Scientist: The target is formamidopyrimidine-DNA glycosylase (MutM) from Thermomicrobium roseum.

Target sequence: PELPEVETIRRTLAPVLIGALVIGALRGEHPEDILLDPWPVFARRVRRHRIVALERRGKYLAARFEDGDRLVIHLGMTGELRLSHPATAPGKHCHLALVLRSLRPLPPSLVDQRQRFLLRYLDIRRFGRIALLDQAGWETFTARLGPEPLDPTLDPRALWSRLRERRTAIKAALLDQALLAGIGNIYADEALFQARLHPARRCQTLSLDEVERLLVALRTVLSAAIENAGTTIRDYRDGQGRAGSFQSRLQVYGKPAGTPCPRCGTGLARIRIAGRSSVFCPRCQPLH

Starting nanobody: EVQLVESGGGLVQPGGSLRLSCAASGFTFSDYIMGWFRQAPGQEREFVAVMTYAGNATDYSDSAEGRFTISRDNAKNTVYLQMNSLKPEDTGVYFCARGQWEYDEWGMDVWGQGTQVTVSS

Predicted structure:
Amino acid sequence: PELPEVETIRRTLAPVLIGALVIGALRGEHPEDILLDPWPVFARRVRRHRIVALERRGKYLAARFEDGDRLVIHLGMTGELRLSHPATAPGKHCHLALVLRSLRPLPPSLVDQRQRFLLRYLDIRRFGRIALLDQAGWETFTARLGPEPLDPTLDPRALWSRLRERRTAIKAALLDQALLAGIGNIYADEALFQARLHPARRCQTLSLDEVERLLVALRTVLSAAIENAGTTIRDYRDGQGRAGSFQSRLQVYGKPAGTPCPRCGTGLARIRIAGRSSVFCPRCQPLH
Amino acid sequence: EVQLVESGGGLVQPGGSLRLSCAASGFTFSDYIMGWFRQAPGQEREFVAVMTYAGNATDYSDSAEGRFTISRDNAKNTVYLQMNSLKPEDTGVYFCARGQWEYDEWGMDVWGQGTQVTVSS
């Protein structure tokens, strides 16, 4: 999950989670692979917290509690948050659940007669991470993250100045969460295609005009992905268990080499940048 | 000071095996995802293998799957890469890296200096 998938999860969980009281936690298969905190500490600290906001910073989801503490969630490769009725079996790869009580009516398929429901964390590959952070911890953590690419106040000149300091490929820089928060392999390839920039372009060689085009392309691709509930290749699901639909709109990501470019018909090329497959059009995205 | 020090590289014939080690110091080793990356001459550094904090989950590049095994010993603050059925294409400098929240190259915040692996007849 990249920014669009996490934002879609945020939007689809927020109507259910905001206002709910955490009344307990249930241990699953391998909570120790997911939680930063030992299980007894986590289970004790999360209780009696009312969720007042559901926030996103980059690829990180945060449930903010009344006291300013946050439950911070990174979904890794295969993490899923799933709402369920307390009587529903957890299924495979459920590592923990929050027991929540809703202040407002929810469908009987989701809540029991005491208005309780579960938020389950499932993760096939167990590369996700969940931590409780107080306000100071949250501030320290987020200070390491770059600006939000969808923030309308993000100045292209500021981004350009930071890129001029780097000798790495532009795709590598886009994956760096300290530069811009929330971009991964899918949306880096799609944005670079839209901006007509070769993924191996060295950051210091980009003109301000090219950075402006890149930022516009990023915003366009990320916004369209959010409007289509994110991209599902294999496992991503939103807060209601539904697959995203943006995969049908992908222009280059995941396409075999030789596939006709949707813009000009030239066979798409594939290279590796930092061990990641990058797909691009050699005519539309020239190196120079 | 946080340090990762790789060892165990060398010259090996195609089809041979090597075991790389990475000794970690200066941090709580069991709090970190550990990974192996490599860089062939003239190429960008690329992902090889990664392992979770407790060592219960792993991921491998396509080229490493089935031939390489990552393991860790949290008591010894060491991560290993057992490399079998080596090919000339595996030649390069192998780097150990750690990550806290992210498991891929861009989420790694400390890197070792690397150890050379050369596979040639």
């Amino acid at each position: 999950p990249e920014l669009p998938e996490v934002e879609t999860i945020r939007r689809t969980l927020a109507p259910v989670l905001i206002g709910a009281l955490v009344i307990g936690a249930l241990r699953g298969e391998h909570p120790e692979d997911i939680l930063l905190d030992p299980w007894p500490v986590f289970a004790r600290r999360v209780r009696r917290h009312r969720i007042v906001a559901l926030e996103r910073r980059g690829k990180y989801l945060a449930a903010r509690f009344e006291d300013g503490d946050r439950l911070v969630i990174h979904l890794g490769m295969t993490g899923e948050l799933r709402l369920s009725h307390p009587a529903t079996a957890p299924g495979k790869h459920c590592h923990l659940a929050l027991v929540l009580r809703s202040l407002r009516p929810l469908p009987p398929s989701l809540v029991d007669q005491r208005q309780r429901f579960l938020l389950r964390y499932l993760d096939i590959r167990r590369f996700g991470r969940i931590a409780l952070l107080d306000q100071a911890g949250w501030e320290t953590f987020t200070a390491r993250l770059g600006p939000e690419p969808l923030d309308p106040t993000l100045d292209p000149r500021a981004l350009w100045s930071r890129l001029r300091e780097r000798r790495t490929a532009i795709k590598a820089a886009l994956l760096d969460q300290a530069l811009l928060a929330g971009i991964g392999n899918i949306y880096a390839d799609e944005a670079l295609f839209q901006a007509r920039l070769h993924p191996a372009r060295r950051c210091q060689t980009l003109s301000l005009d090219e950075v402006e085009r890149l930022l516009v392309a990023l915003r366009t691709v990320l916004s369209a992905a959010i409007e289509n509930a994110g991209t599902t290749i294999r496992d991503y699901r939103d807060g209601q268990g539904r697959a995203g639909s943006f995969q049908s709109r992908l222009q280059v990501y995941g396409k075999p080499a030789g596939t006709p470019c949707p813009r000009c018909g030239t066979g798409l090329a594939r290279i590796r940048i930092a061990g990641r497959s990058s797909v691009f059009c050699p005519r539309c995205q020239p190196l120079h | 000071e946080v340090q990762l020090v790789e060892s165990g590289g060398g010259l090996v014939q195609p089809g041979g095996s090597l075991r790389l080690s990475c000794a970690a110091s200066g941090f709580t080793f069991s709090d970190y995802i550990m990974g192996w990356f490599r860089q062939a001459p003239g190429q960008e550094r690329e992902f090889v293998a990664v392992m979770t904090y407790a060592g219960n989950a792993t991921d491998y590049s396509d080229s490493a799957e089935g031939r390489f095994t990552i393991s860790r010993d949290n008591a010894k603050n060491t991560v290993y890469l057992q490399m079998n059925s080596l090919k000339p294409e595996d030649t390069g400098v192998y780097f150990c890296a750690r990550g806290q929240w992210e498991y891929d190259e861009w989420g790694m915040d400390v890197w070792g200096q690397g150890t050379q692996v050369t596979v040639s007849s």

Colleague: All structures and binding effects here are computed, and would need experiments to confirm them.

Scientist: Numbering sequentially along each chain, the first binder variant combines Tyr53→Trp, Ala57→His and Asp59→Phe in CDR2. Tyr53 rests against target Asp33 and Arg129, and Ala57 against target Phe127. Asp59 touches target Met77 and Phe127 and forms a salt bridge with Arg125. Is the prediction beneficial, detrimental or neutral?

Colleague: Detrimental, so the starting design remains the parent. The variant cannot be placed reliably on the target. Crowding by larger rings or loss of the salt bridge could be responsible.

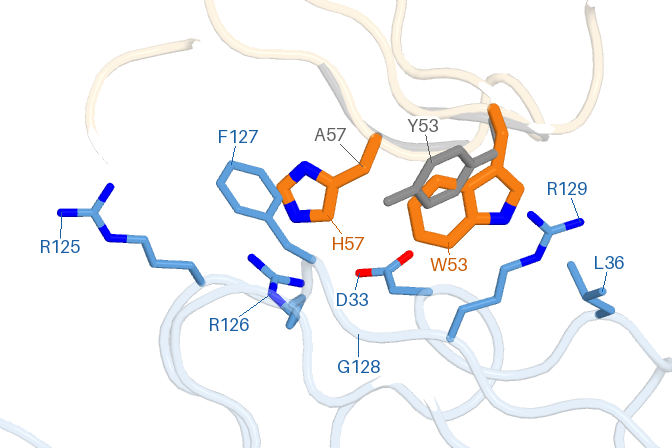
Tyr53→Trp and Ala57→His near target Asp33, Phe127 and Arg129, with the old binder overlaid on the new pose, old side chains gray, new ones orange and target residues blue. Each close-up shows one of several predicted models, with close polar atoms joined by dashes; only those that persist from model to model count as bonds in the text.

Scientist: Take Thr52→Phe, Asn56→Asp and Ala57→Ile. Thr52 and Ala57 touch target Phe127, while Asn56 hydrogen-bonds to target Asp33 and, through its backbone, Arg126. Do these substitutions compromise predicted binding?

Colleague: Yes, they do, and the parent stays. No dependable pose emerges, though two bulkier side chains may overfill the space beside target Phe127.

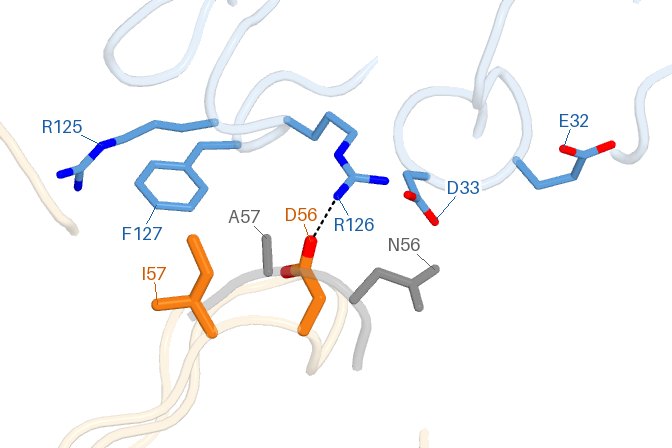
Asn56→Asp and Ala57→Ile with target Asp33, Arg125, Arg126 and Phe127.

Scientist: Now Asn56→Asp comes with Ala57→Ser and, in CDR1, Ile33→Met. Binder Ile33 has no consistent target contact. Is affinity expected to increase?

Colleague: Yes, a large increase is expected, and this becomes the parent. Met33 reaches target Phe127. Asp56 forms a salt bridge with target Arg126, despite lying near the target's negative Asp33. Ser57 hydrogen-bonds to the backbone of target Arg125. Short polar groups plausibly suit this arginine-bearing loop, but no single substitution can take the credit.

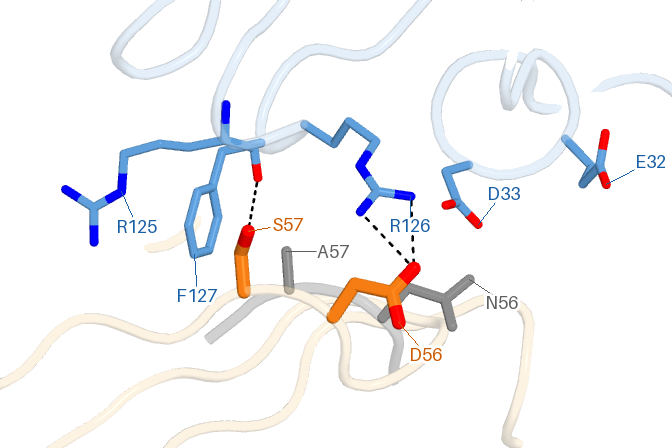
Asn56→Asp and Ala57→Ser with target Asp33, Arg125, Arg126 and Phe127.

Scientist: Consider Val50→Ser with Trp101→Tyr. Val50 touches target Phe127. Trp101, in CDR3, nestles among target Leu36, Tyr60, Val72, His74, Arg129, Ala131 and Phe141. Which label fits the prediction: beneficial, detrimental or neutral?

Colleague: Strongly detrimental, so neither is kept. The binding geometry is uncertain. Tyrosine may underfill the largely hydrophobic pocket, and serine offers less nonpolar surface than valine.

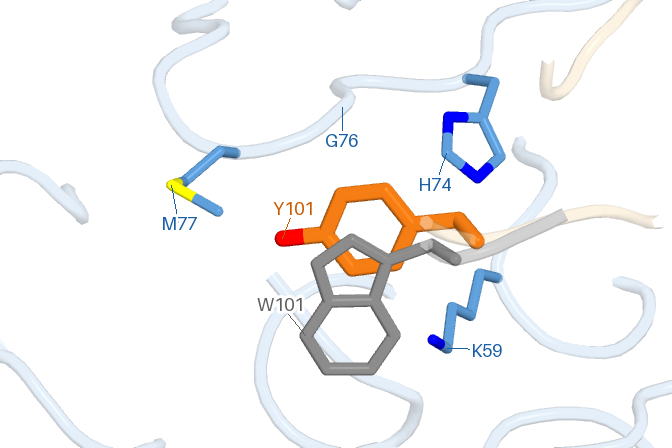
Trp101→Tyr near target Lys59, His74 and Met77, with the old binder overlaid on the new pose.

Scientist: What about Thr52→Gly with Ala54→Arg? Thr52 lies against target Phe127, and Ala54 only grazes target Asp33. Does the pair compromise modelled binding?

Colleague: No, it roughly matches the parent, which stays. Arg54 hydrogen-bonds to target His30 and touches Asp33, but approaches the target's positive Arg126. Gly52 nearly loses target Phe127, and binder Ser57 trades its bond to target Arg125 for one to Arg126. Gains and losses may cancel.

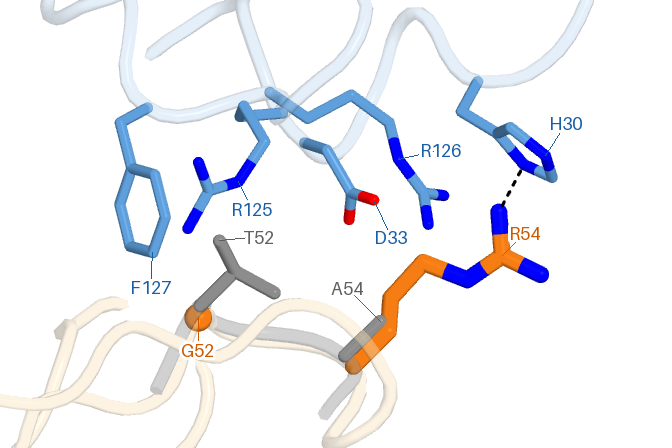
Ala54→Arg and Thr52→Gly with target His30, Asp33, Arg126 and Phe127.

Scientist: Another variant pairs Val50→Met with Trp106→Gln. Val50 contacts target Phe127, and Trp106 lies against target Asp176 and Gln177. Should we expect higher affinity?

Colleague: No, little change is expected, and the parent stands. Met50 still meets target Phe127, while Gln106 keeps only target Asp176. A new salt bridge between binder Asp62 and target Arg270 might offset losing the ring.

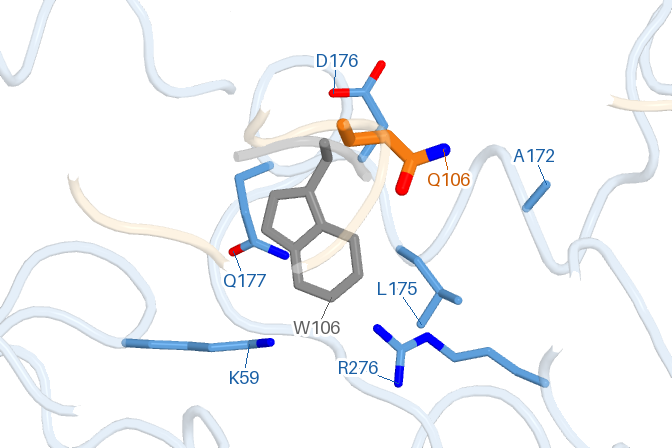
Trp106→Gln with target Leu175, Asp176 and Gln177.

Scientist: Suppose the reversions Met33→Ile and Ser57→Ala accompany Asp59→Val. Met33 touches target Phe127, Ser57 bonds to the backbone of target Arg125, and Asp59 pairs with that arginine's charge. How would you label the computed effect?

Colleague: Strongly detrimental, so the parent is unchanged. There is no trustworthy pose to inspect. Removing both polar side chains that hold target Arg125 is a plausible cause, though losing binder Met33 may also matter.

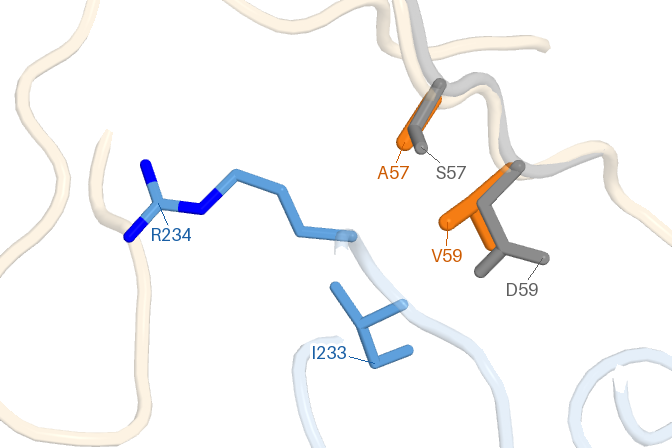
Ser57→Ala and Asp59→Val near target Ile233 and Arg234, with the old binder overlaid on the new pose.

Scientist: Next is Val50→Ala with Ala54→Ser. Val50 sits against target Phe127, and Ala54 just brushes target Asp33. Is predicted binding compromised?

Colleague: No, it improves, and both substitutions carry forward. Ser54 hydrogen-bonds to target Asp33, while Ala50 hardly reaches target Phe127. Binder Trp106 also gains contact with target Arg144 and Ala178. A hydroxyl suits a neighbouring carboxylate and may outweigh the lost packing, but the two substitutions are not tested separately.

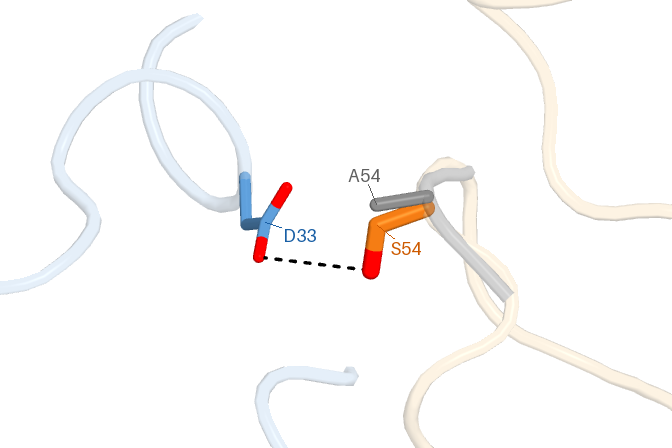
Ala54→Ser with target Asp33.

Scientist: Gln100→Asn shortens a CDR3 side chain that touches target Leu36. Is an affinity gain expected?

Colleague: No, essentially no change is expected, so Gln100 stays. Asn100 hydrogen-bonds to target Arg129 through both side chain and backbone, but leaves Leu36. That looks like an even exchange.

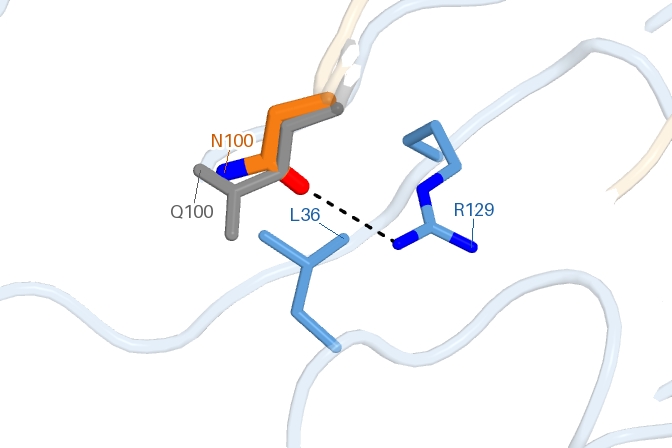
Gln100→Asn with target Leu36 and Arg129.

Scientist: Asp31→Glu lengthens a CDR1 residue whose backbone hydrogen-bonds to target Arg129. Is that predicted to be beneficial, detrimental or neutral?

Colleague: Neutral, and it is not kept. Glu31 only skims target Arg129, while binder Tyr53 exchanges its bond to that arginine for bonds to the backbone of target Glu32 and Asp33. The rearrangement may compensate.

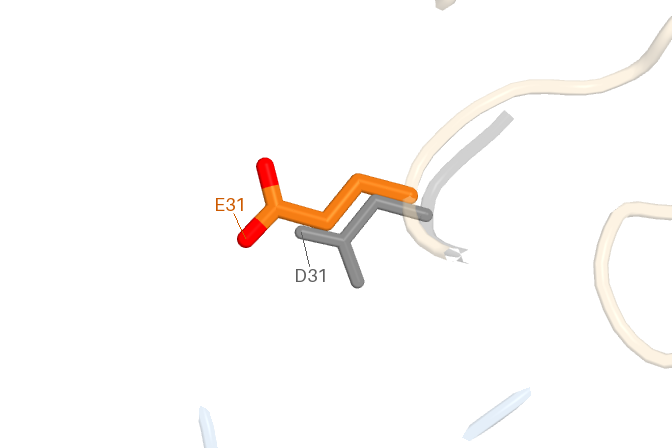
Asp31→Glu, with no target residue close enough to be drawn.

Scientist: Tyr53→Arg replaces a ring that contacts target Asp33 and hydrogen-bonds to target Arg129. Does it compromise modelled binding?

Colleague: No, it is an improvement and becomes the parent. Arg53 hydrogen-bonds to the backbone of target Glu32 and Leu35 and lies along Glu32 and Asp33. A long, positive hydrogen-bond donor probably suits this acidic patch enough to tolerate target Arg129 nearby.

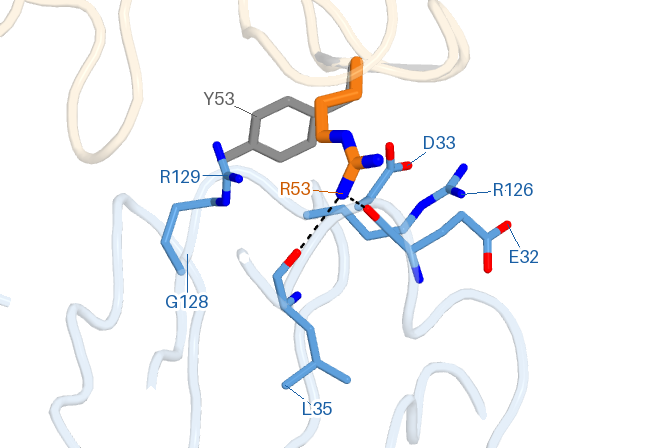
Tyr53→Arg with target Glu32, Asp33, Leu35 and Arg129.

Scientist: Now Trp106→Gln appears alone. In this parent, Trp106 touches target Arg144, Leu145, Asp176 and Gln177. Is affinity expected to rise?

Colleague: No, a decrease is expected, so Trp106 stays. Gln106 touches only target Gln177. The earlier variant containing this substitution is neutral, but it also carries Met50, and its parent's tryptophan does not reach target Arg144 or Leu145. There may be more to lose here.

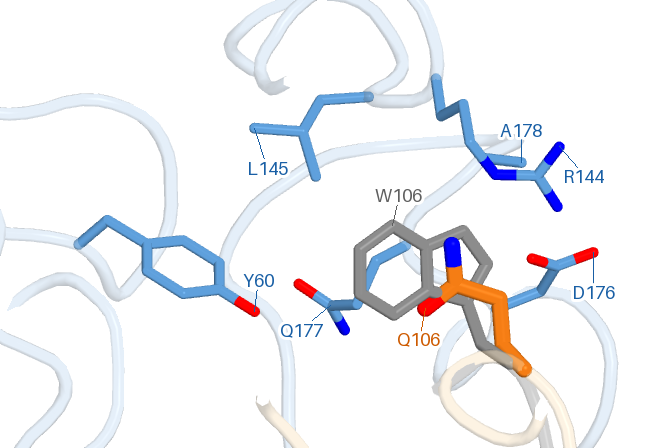
Trp106→Gln with target Arg144, Leu145, Asp176 and Gln177.

Scientist: Take Ala50→Leu, Trp101→Tyr and Trp106→Asn together. Ala50 grazes target Phe127, Trp101 fills the pocket around target Val72, and Trp106 spans target Leu145 and Asp176. Which label does the prediction earn?

Colleague: Strongly detrimental, and none carries forward. Leu50 makes fuller contact with target Phe127, but Tyr101 retains only target Leu36 and Phe141. Asn106 touches target Asp176 and bonds to the backbone of Leu175. Losing both broad indole rings probably costs much of the packing, although each substitution's share is unknown.

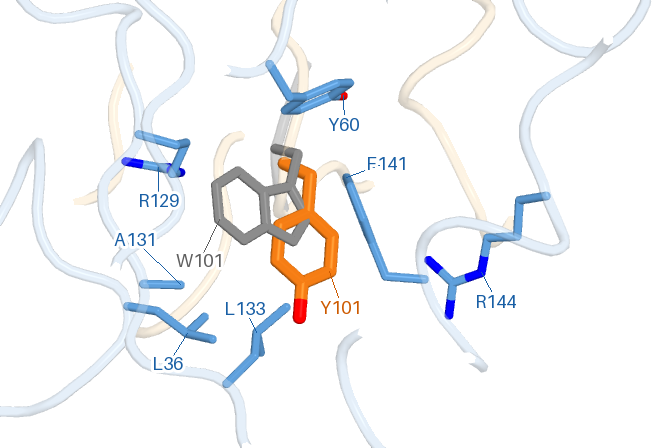
Trp101→Tyr with target Leu36, Tyr60, Ala131 and Phe141.

Scientist: Tyr103→Met replaces a CDR3 ring resting against target Phe127. Does that compromise predicted binding?

Colleague: Yes, it does, so Tyr103 stays. Met103 touches both target Met77 and Phe127, so the contacts alone do not explain the decline. A rigid aromatic ring may be a better partner for the phenylalanine than a flexible chain.

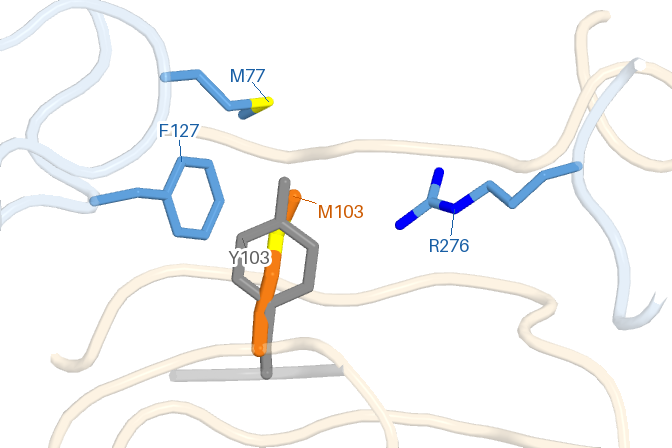
Tyr103→Met with target Met77, Phe127 and Arg276.

Scientist: Which design ranks best overall?

Colleague: The one carrying Ile33→Met, Val50→Ala, Tyr53→Arg, Ala54→Ser, Asn56→Asp and Ala57→Ser. Its predicted binding is far better than the starting design's, and its interface is modelled with confidence.

Its sequence: EVQLVESGGGLVQPGGSLRLSCAASGFTFSDYMMGWFRQAPGQEREFVAAMTRSGDSTDYSDSAEGRFTISRDNAKNTVYLQMNSLKPEDTGVYFCARGQWEYDEWGMDVWGQGTQVTVSS

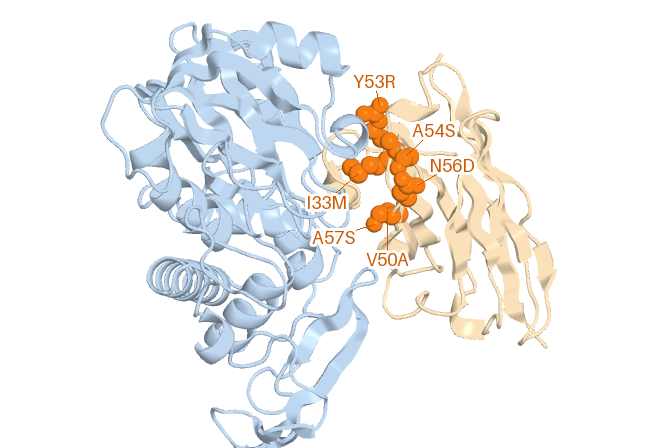
The whole final complex, with the target pale blue, the binder pale orange and side chains that differ from the start as orange spheres.

Scientist: What does this target want from a binder?

Colleague: The predictions favor aromatic residues in CDR3: Trp101 in the pocket lined by target Tyr60, Val72 and Phe141, Tyr103 against target Phe127, and Trp106 across target Arg144, Leu145, Asp176 and Gln177. Single substitutions support Tyr103 and Trp106, while the case for Trp101 rests on combined changes.

In CDR2, they favor polar side chains matched to the local charge. Arg53 and Ser54 face the acidic patch at target Glu32 and Asp33, while Asp56, Ser57 and Asp59 engage target Arg125 and Arg126. Binder Met33 adds nonpolar contact with target Phe127. Of these, only Arg53 is tested alone.

They disfavor replacing those CDR3 rings with smaller side chains, and also combinations that put bulk at binder position 57 or a hydrophobic residue in place of binder Asp59.